Researcher: The target is methionine--tRNA ligase from the TACK group.

Target sequence: MTQVTYDDFAKLDLRIAKIMQVEKIPGKSRIVKGVIDLGAEKREVIIGGAEYYPPEELVGRKVIVIANLEPRKIAGIESNAMLLAADLNDKPYWLTVNEDVPVGTKIK

Starting minibinder sequence: GEEEEKAYEFIDALFSGEYDDPLEFIRDEGYSLDVMREALEEAQSDPGIDYDQKLLIVALLEDIDENQ

Co-folded model of the target and the binder:
């Protein structure tokens, strides 16, 4: 098991974000395109688990994201942050907070 | 085998963002779709991949399923 330093951890920009909207991607049933609010800006992301979560369960949900990963193109769409999830039995359980914490708040 | 090794090399390149249209590349280079599917499913189960890497695999598997 590889240990990380505090400096390695400190490089990660982890934040509370909110899913503002989602839209279907043609030909895809398991992923959707989403827009997340990071407080200071909004970003497009790819969100998985669409077979488990209808759009009305995703929109408005606060999630934890890493905001400083290199963008990835998924299904031809640039994804500009990554949502963090517990991945159990191929279903993502999105990390969140159970209190009313403002969008854009840093995670330590 | 050699086909499995090529599939793993492709998956590493896929994770690095090398391909605009991964399915087109797989077809143009003559990869076995069956071998590629098995390799992608194995990679999907690797606890070391991040969530976006998983989504890359999911998207490609859906493309493969539509074209078999």
């Amino acid at each position: 098991m590889t240990q990380v330093t505090y400096d390695d951890f400190a490089k990660l920009d982890l934040r509370i974000a909110k899913i503002m909207q989602v839209e279907k991607i043609p030909g895809k049933s398991r992923i959707v395109k989403g827009v997340i609010d990071l407080g200071a800006e909004k970003r497009e992301v790819i969100i998985g688990g669409a077979e488990y979560y209808p759009p009305e369960e995703l929109v408005g949900r606060k999630v934890i994201v890493i905001a400083n990963l290199e963008p990835r193109k998924i299904a031809g769409i640039e994804s500009n942050a990554m949502l963090l999830a517990a991945d159990l039995n191929d279903k993502p359980y999105w990390l969140t907070v159970n209190e009313d914490v403002p969008v854009g708040t840093k995670i330590k | 085998g050699e086909e499995e090794e090529k599939a793993y090399e492709f998956i590493d390149a896929l994770f690095s963002g090398e391909y605009d249209d991964p399915l087109e590349f797989i077809r143009d280079e003559g990869y076995s779709l069956d071998v590629m599917r098995e390799a992608l499913e194995e990679a999907q189960s690797d606890p070391g991949i991040d969530y976006d890497q998983k989504l890359l695999i999911v998207a490609l598997l859906e493309d493969i399923d539509e074209n078999q």

Modeller: All structures and outcomes here are computed predictions, unverified by measurement.

Researcher: What's the predicted binding outcome of L55A, in the binder's helix 4?

Modeller: An improvement, and it becomes the baseline. Leucine lies against target I46, G48 and I74, while alanine keeps only I74. Binder Y51 leaves target G48 for A85 and a hydrogen bond to D87. Binder Q44 gains a hydrogen bond to target R30, and binder D20 loses its salt bridge to target K73. The smaller side chain may let the helix settle differently.

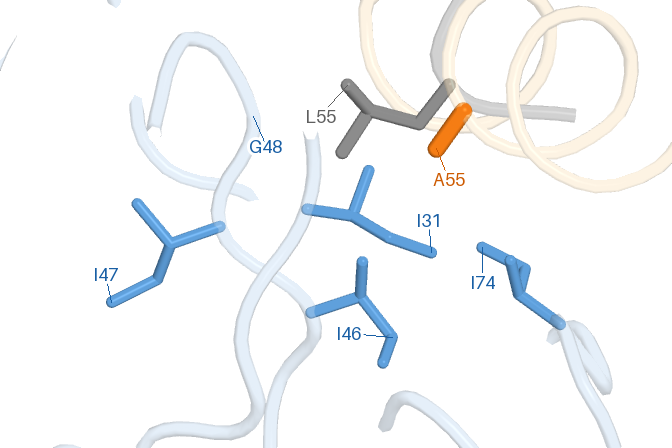
L55A near target I46, G48 and I74, with the old side chain gray, the new one orange and target residues blue. Here and below, any dashes link polar atoms that lie close in one sampled model; a bond that most other predictions lack is treated as absent in the text.

Researcher: What does Q44E/Y51Q, in helices 3 and 4, do to the interaction?

Modeller: It tightens the modelled interaction, and both changes carry forward. Binder E44 turns the hydrogen bond with target R30 into a salt bridge, despite the like charge of target D90 nearby. Binder Q51 keeps tyrosine's contact with target M82 and hydrogen bond to D87, trading A85 and P92 for W94. Binder K54 also gains bonds to target D87 and D90. Neither change can be credited alone.

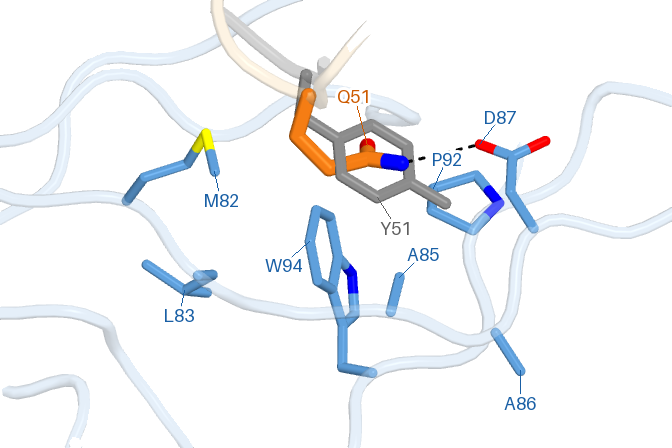
Y51Q among target M82, A85, D87, P92 and W94.

Researcher: Would Q51R/D63K, both in helix 4, be a step backward?

Modeller: Yes, predicted binding worsens greatly, so the baseline stays. Binder Q51 meets target M82, W94 and D87, and binder D63 pairs with target K28. The variant cannot be placed reliably, so its contacts are unknown. Lysine may repel K28, or arginine may crowd its site.

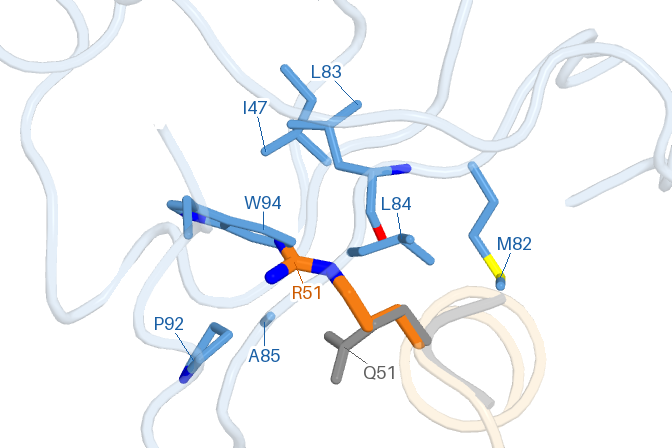
Q51R laid onto the baseline's pose, near target M82, A85, P92 and W94.

Researcher: Does I57V, in helix 4, raise, lower or preserve binding?

Modeller: It is predicted to preserve it. Neither isoleucine nor the shorter valine makes a lasting target contact, although binder L56 now reaches target R72. The baseline keeps I57.

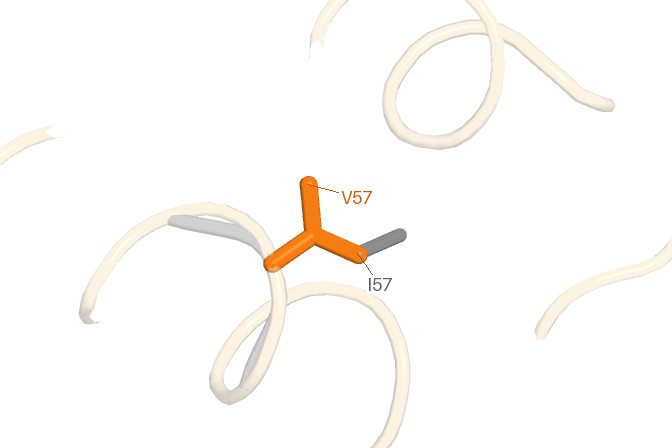
I57V, with no target residue close enough to draw.

Researcher: Does E44D/D63E, in helices 3 and 4, improve recognition of the target?

Modeller: No, computed recognition worsens sharply, and the pair is dropped. Binder D44 loses the salt bridge to target R30 but remains near the negative target D90. Binder E63 only grazes target K28, where aspartate forms a salt bridge. Binder K54 also loses its bonds to target D87 and D90, and binder E62 its bond to the R30 backbone. Both changes conserve charge, so side-chain reach seems to matter at one or both sites.

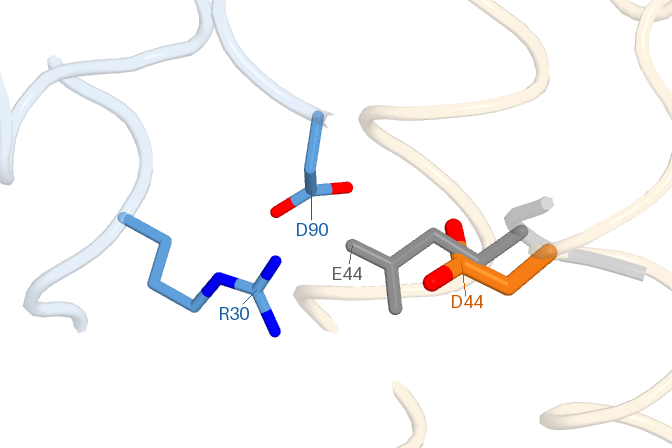
E44D beside target R30 and D90.

Researcher: Is E24Q, in helix 2, expected to keep, gain or lose binding?

Modeller: It is expected to keep it. Neither the acid nor the amide engages the target steadily. The baseline is unchanged.

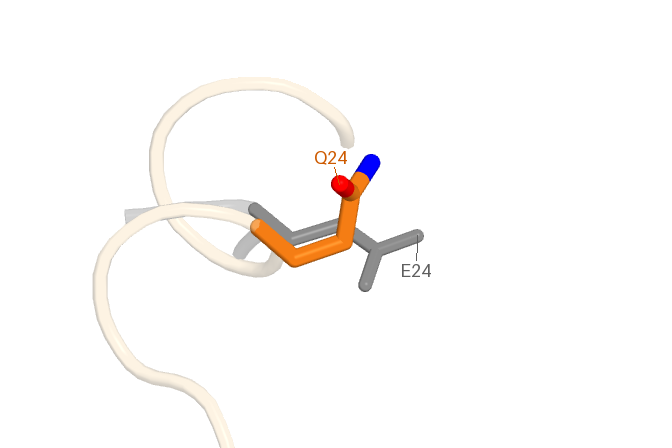
E24Q, with no target residue within drawing range.

Researcher: What's the binding outcome of K54N, in helix 4?

Modeller: A predicted reduction, so K54 stays. Lysine forms a salt bridge with target D87 and a hydrogen bond to the backbone of target D90. Asparagine holds neither, probably because it is shorter and has no positive charge for this acidic patch.

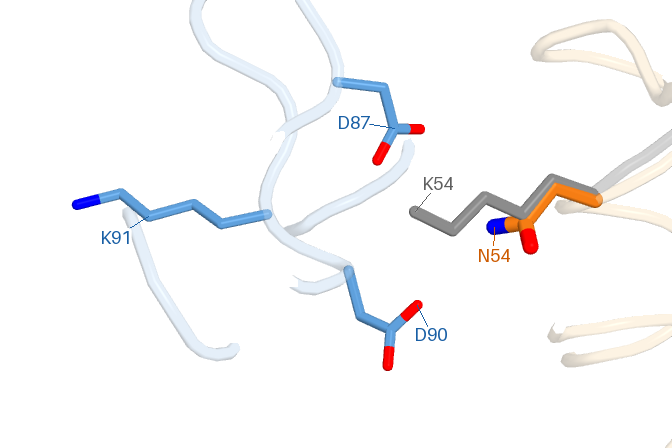
K54N near target D87, D90 and K91.

Researcher: Say what L56M/V58I, both in helix 4, does to the interaction.

Modeller: It tightens the predicted interaction, giving a new baseline. Binder M56 keeps leucine's contact with target I74 and adds R72. Binder I58 keeps valine's contact with target R30 and adds I31. Binder A59 shifts from target K28 to A75. Longer nonpolar side chains plausibly fill the space better, since even arginine offers a hydrocarbon stem to lean on, but this round doesn't separate their contributions.

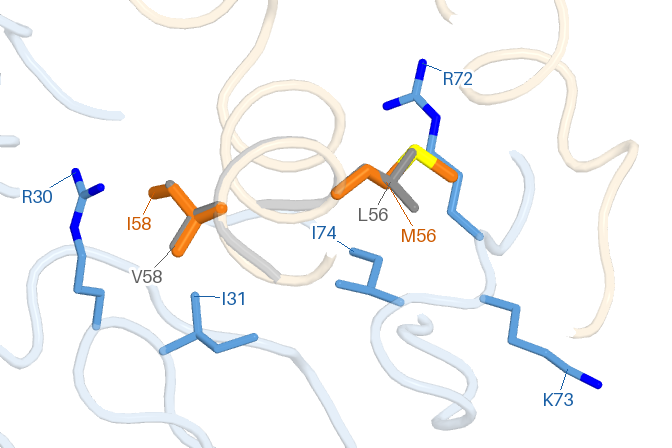
L56M/V58I with target R30, I31, R72 and I74.

Researcher: Would D52S/K54L, also in helix 4, set this binder back?

Modeller: Yes, modelled binding is far worse, and neither change is kept. In the baseline, binder D52 nestles against target R72, I74 and M82 and forms a salt bridge with R72, while binder K54 holds target D87 and D90. No dependable arrangement emerges for the variant, but neither serine nor leucine could supply those charge pairs.

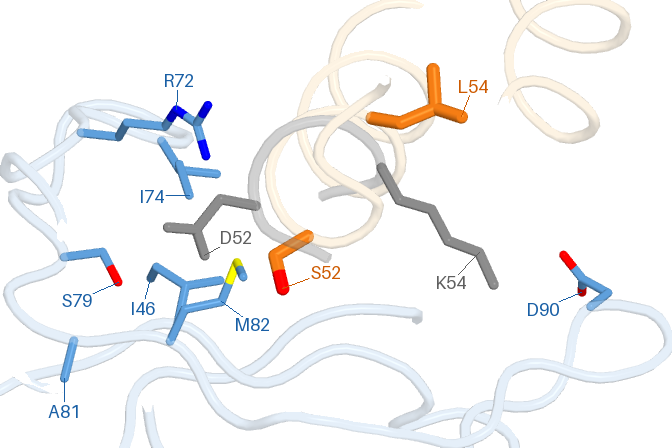
D52S/K54L laid onto the baseline's pose, near target R72, I74, M82 and D90.

Researcher: Does E62Y/E66L, toward the end of helix 4, raise, lower or preserve binding?

Modeller: It lowers predicted binding greatly, so the baseline stands. Binder E62 rests against target K28 and R30, hydrogen bonding to S29 and to the backbone of S29 and R30. Binder E66 merely brushes target G27. The variant's placement is too uncertain to read, though losing the E62 bonds is the likelier cause.

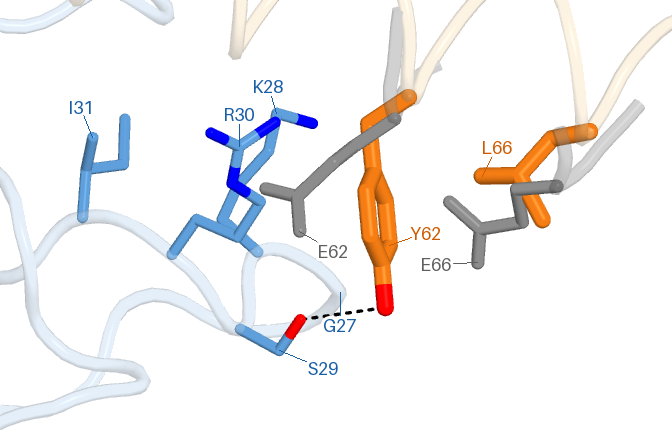
E62Y/E66L beside target G27, K28, S29 and R30.

Researcher: Does E18K/D46S, in the binder's loops, confer improved recognition?

Modeller: No, predicted recognition is essentially unaffected. Neither position holds onto the target before or after. Binder S45 gains a hydrogen bond to target D90 without evident benefit, and the pair is not adopted.

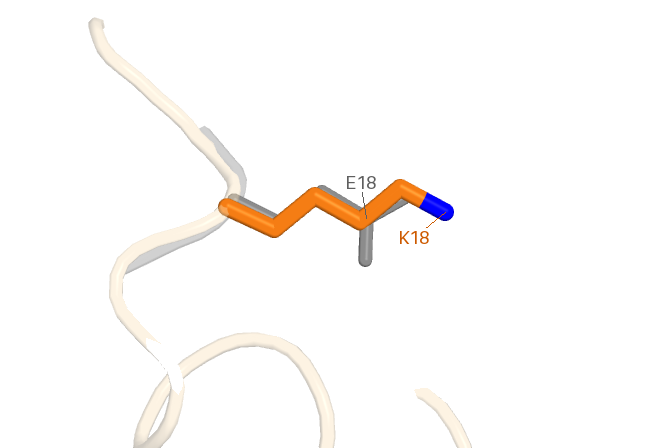
E18K, with no target residue near enough to show.

Researcher: Should I expect F15S, in helix 1, to keep, gain or lose binding?

Modeller: It is expected to lose binding, so F15 remains. Phenylalanine only skims target R72, and serine only skims K73, which explains little. Elsewhere, binder M56 loses target R72, and binder A59 moves from target A75 back to K28. The ring may help support the binder's fold and position helix 4.

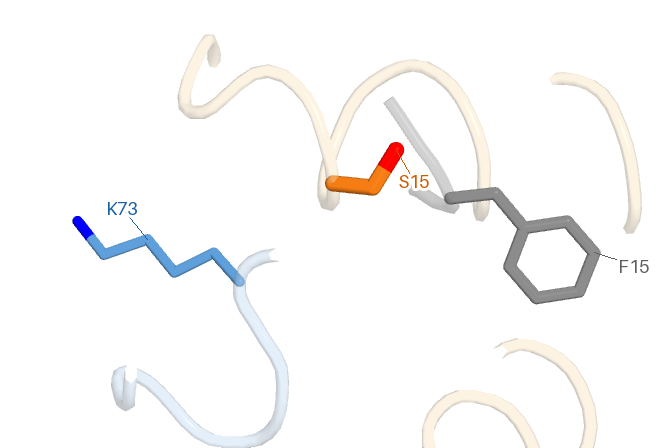
F15S near target K73, with the old binder laid onto the new pose.

Researcher: What's the outcome of E62L, in helix 4?

Modeller: A large reduction in predicted binding, so E62 is retained. Leucine still touches target K28 but loses glutamate's packing against R30 and its hydrogen bonds to S29 and R30. Binder I58 also loses target I31, while binder A59 regains target K28. This target loop appears to need an acceptor for its backbone NH groups and serine hydroxyl, which a hydrocarbon cannot provide.

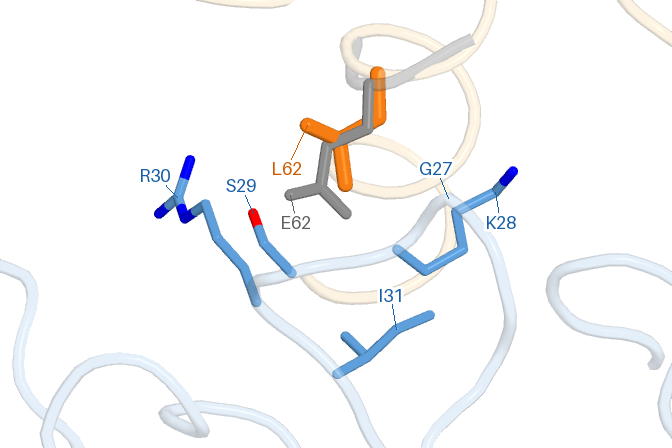
E62L next to target K28, S29, R30 and I31.

Researcher: Would D21K/E66A, in a loop and helix 4, be a step backward?

Modeller: No, the prediction is more like standing still, and neither change is kept. Binder position 21 has no stable target contact with either charge, and binder A66 gives up only a glancing touch on target G27.

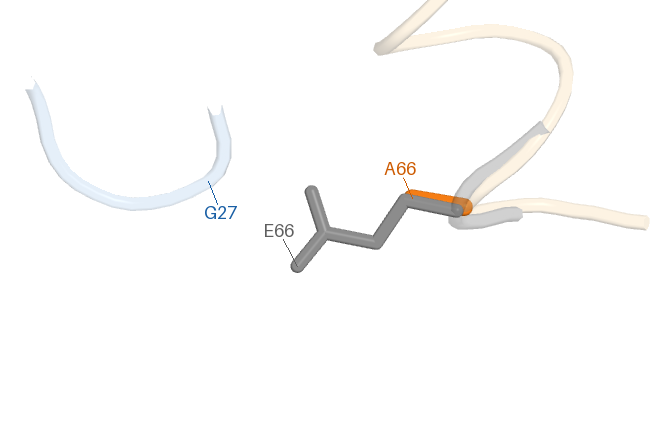
E66A near target G27.

Researcher: What does E44Q/Q53K, in helices 3 and 4, do to the interaction?

Modeller: It loosens the modelled interaction, and the baseline holds. Binder position 44 goes from a salt bridge with target R30 to a faint touch. Binder Q53 hardly reaches target R72, whereas K53 lies against it, bringing positive charges together. Binder I58 loses target I31 and binder A59 regains target K28. Lost attraction, added repulsion or both could be responsible.

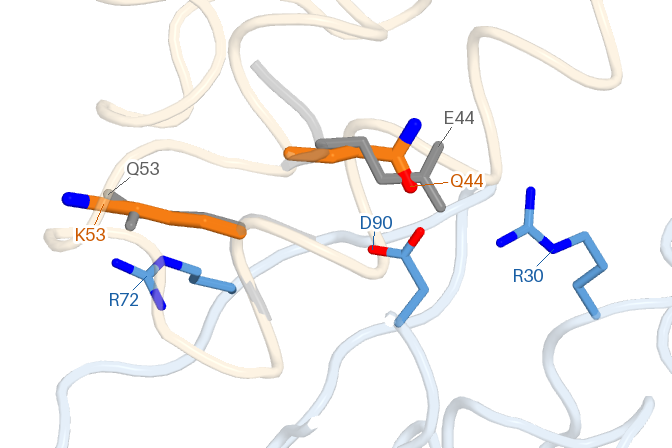
E44Q/Q53K with target R30, R72 and D90.

Researcher: Does R37K, in helix 3, raise, lower or preserve binding?

Modeller: It preserves computed binding. The charge is the same, and neither side chain consistently meets the target. The baseline keeps R37.

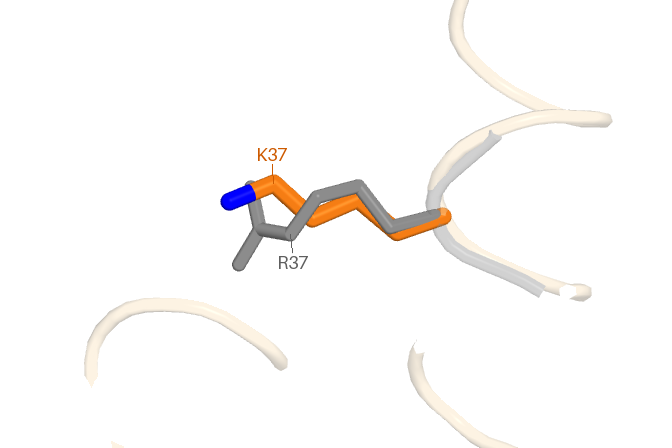
R37K, with no target residue close enough to appear.

Researcher: Which design is best overall?

Modeller: The one carrying Q44E/Y51Q/L55A/L56M/V58I. It is predicted to bind far better than the start, with a confidently modelled interface.

Final sequence: GEEEEKAYEFIDALFSGEYDDPLEFIRDEGYSLDVMREALEEAESDPGIDQDQKAMIIALLEDIDENQ

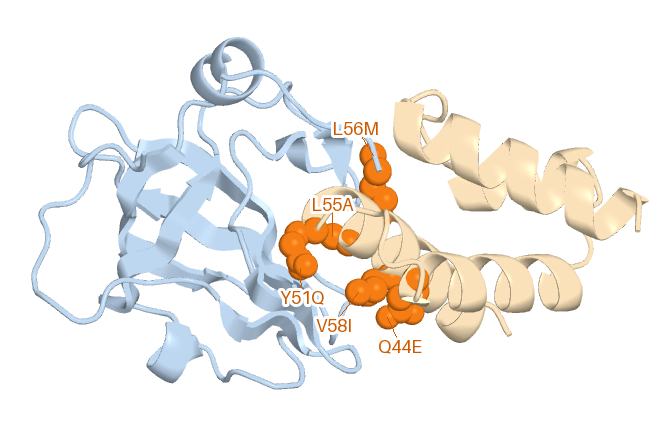
The whole final complex, with the target pale blue, the binder pale orange and side chains that differ from the start as orange spheres.

Researcher: What does this target want from a binder?

Modeller: The predictions favor an interface carried by helix 4, with nonpolar packing between polar anchors. Single changes give the clearest evidence: a small alanine at binder 55 against target I74, lysine at 54 for target D87 and D90, and glutamate at 62 for the target's S29 and R30 loop.

Paired changes support, less individually, binder E44 facing target R30, binder Q51 by target M82, D87 and W94, binder D52 at target R72, and binder D63 at target K28. They also favor binder M56 over target R72 and I74, and binder I58 over target R30 and I31. Binder D50 pairs with target R72 too, but is untested.

The predictions argue against stripping the anchors of charge or hydrogen bonds, assuming aspartate and glutamate are interchangeable, and replacing binder F15 with serine. Positive charges facing target K28 or R72 also look unfavorable. The binder changes E18K/D46S, D21K/E66A, E24Q, R37K and I57V, at positions with little or no target contact, make little predicted difference.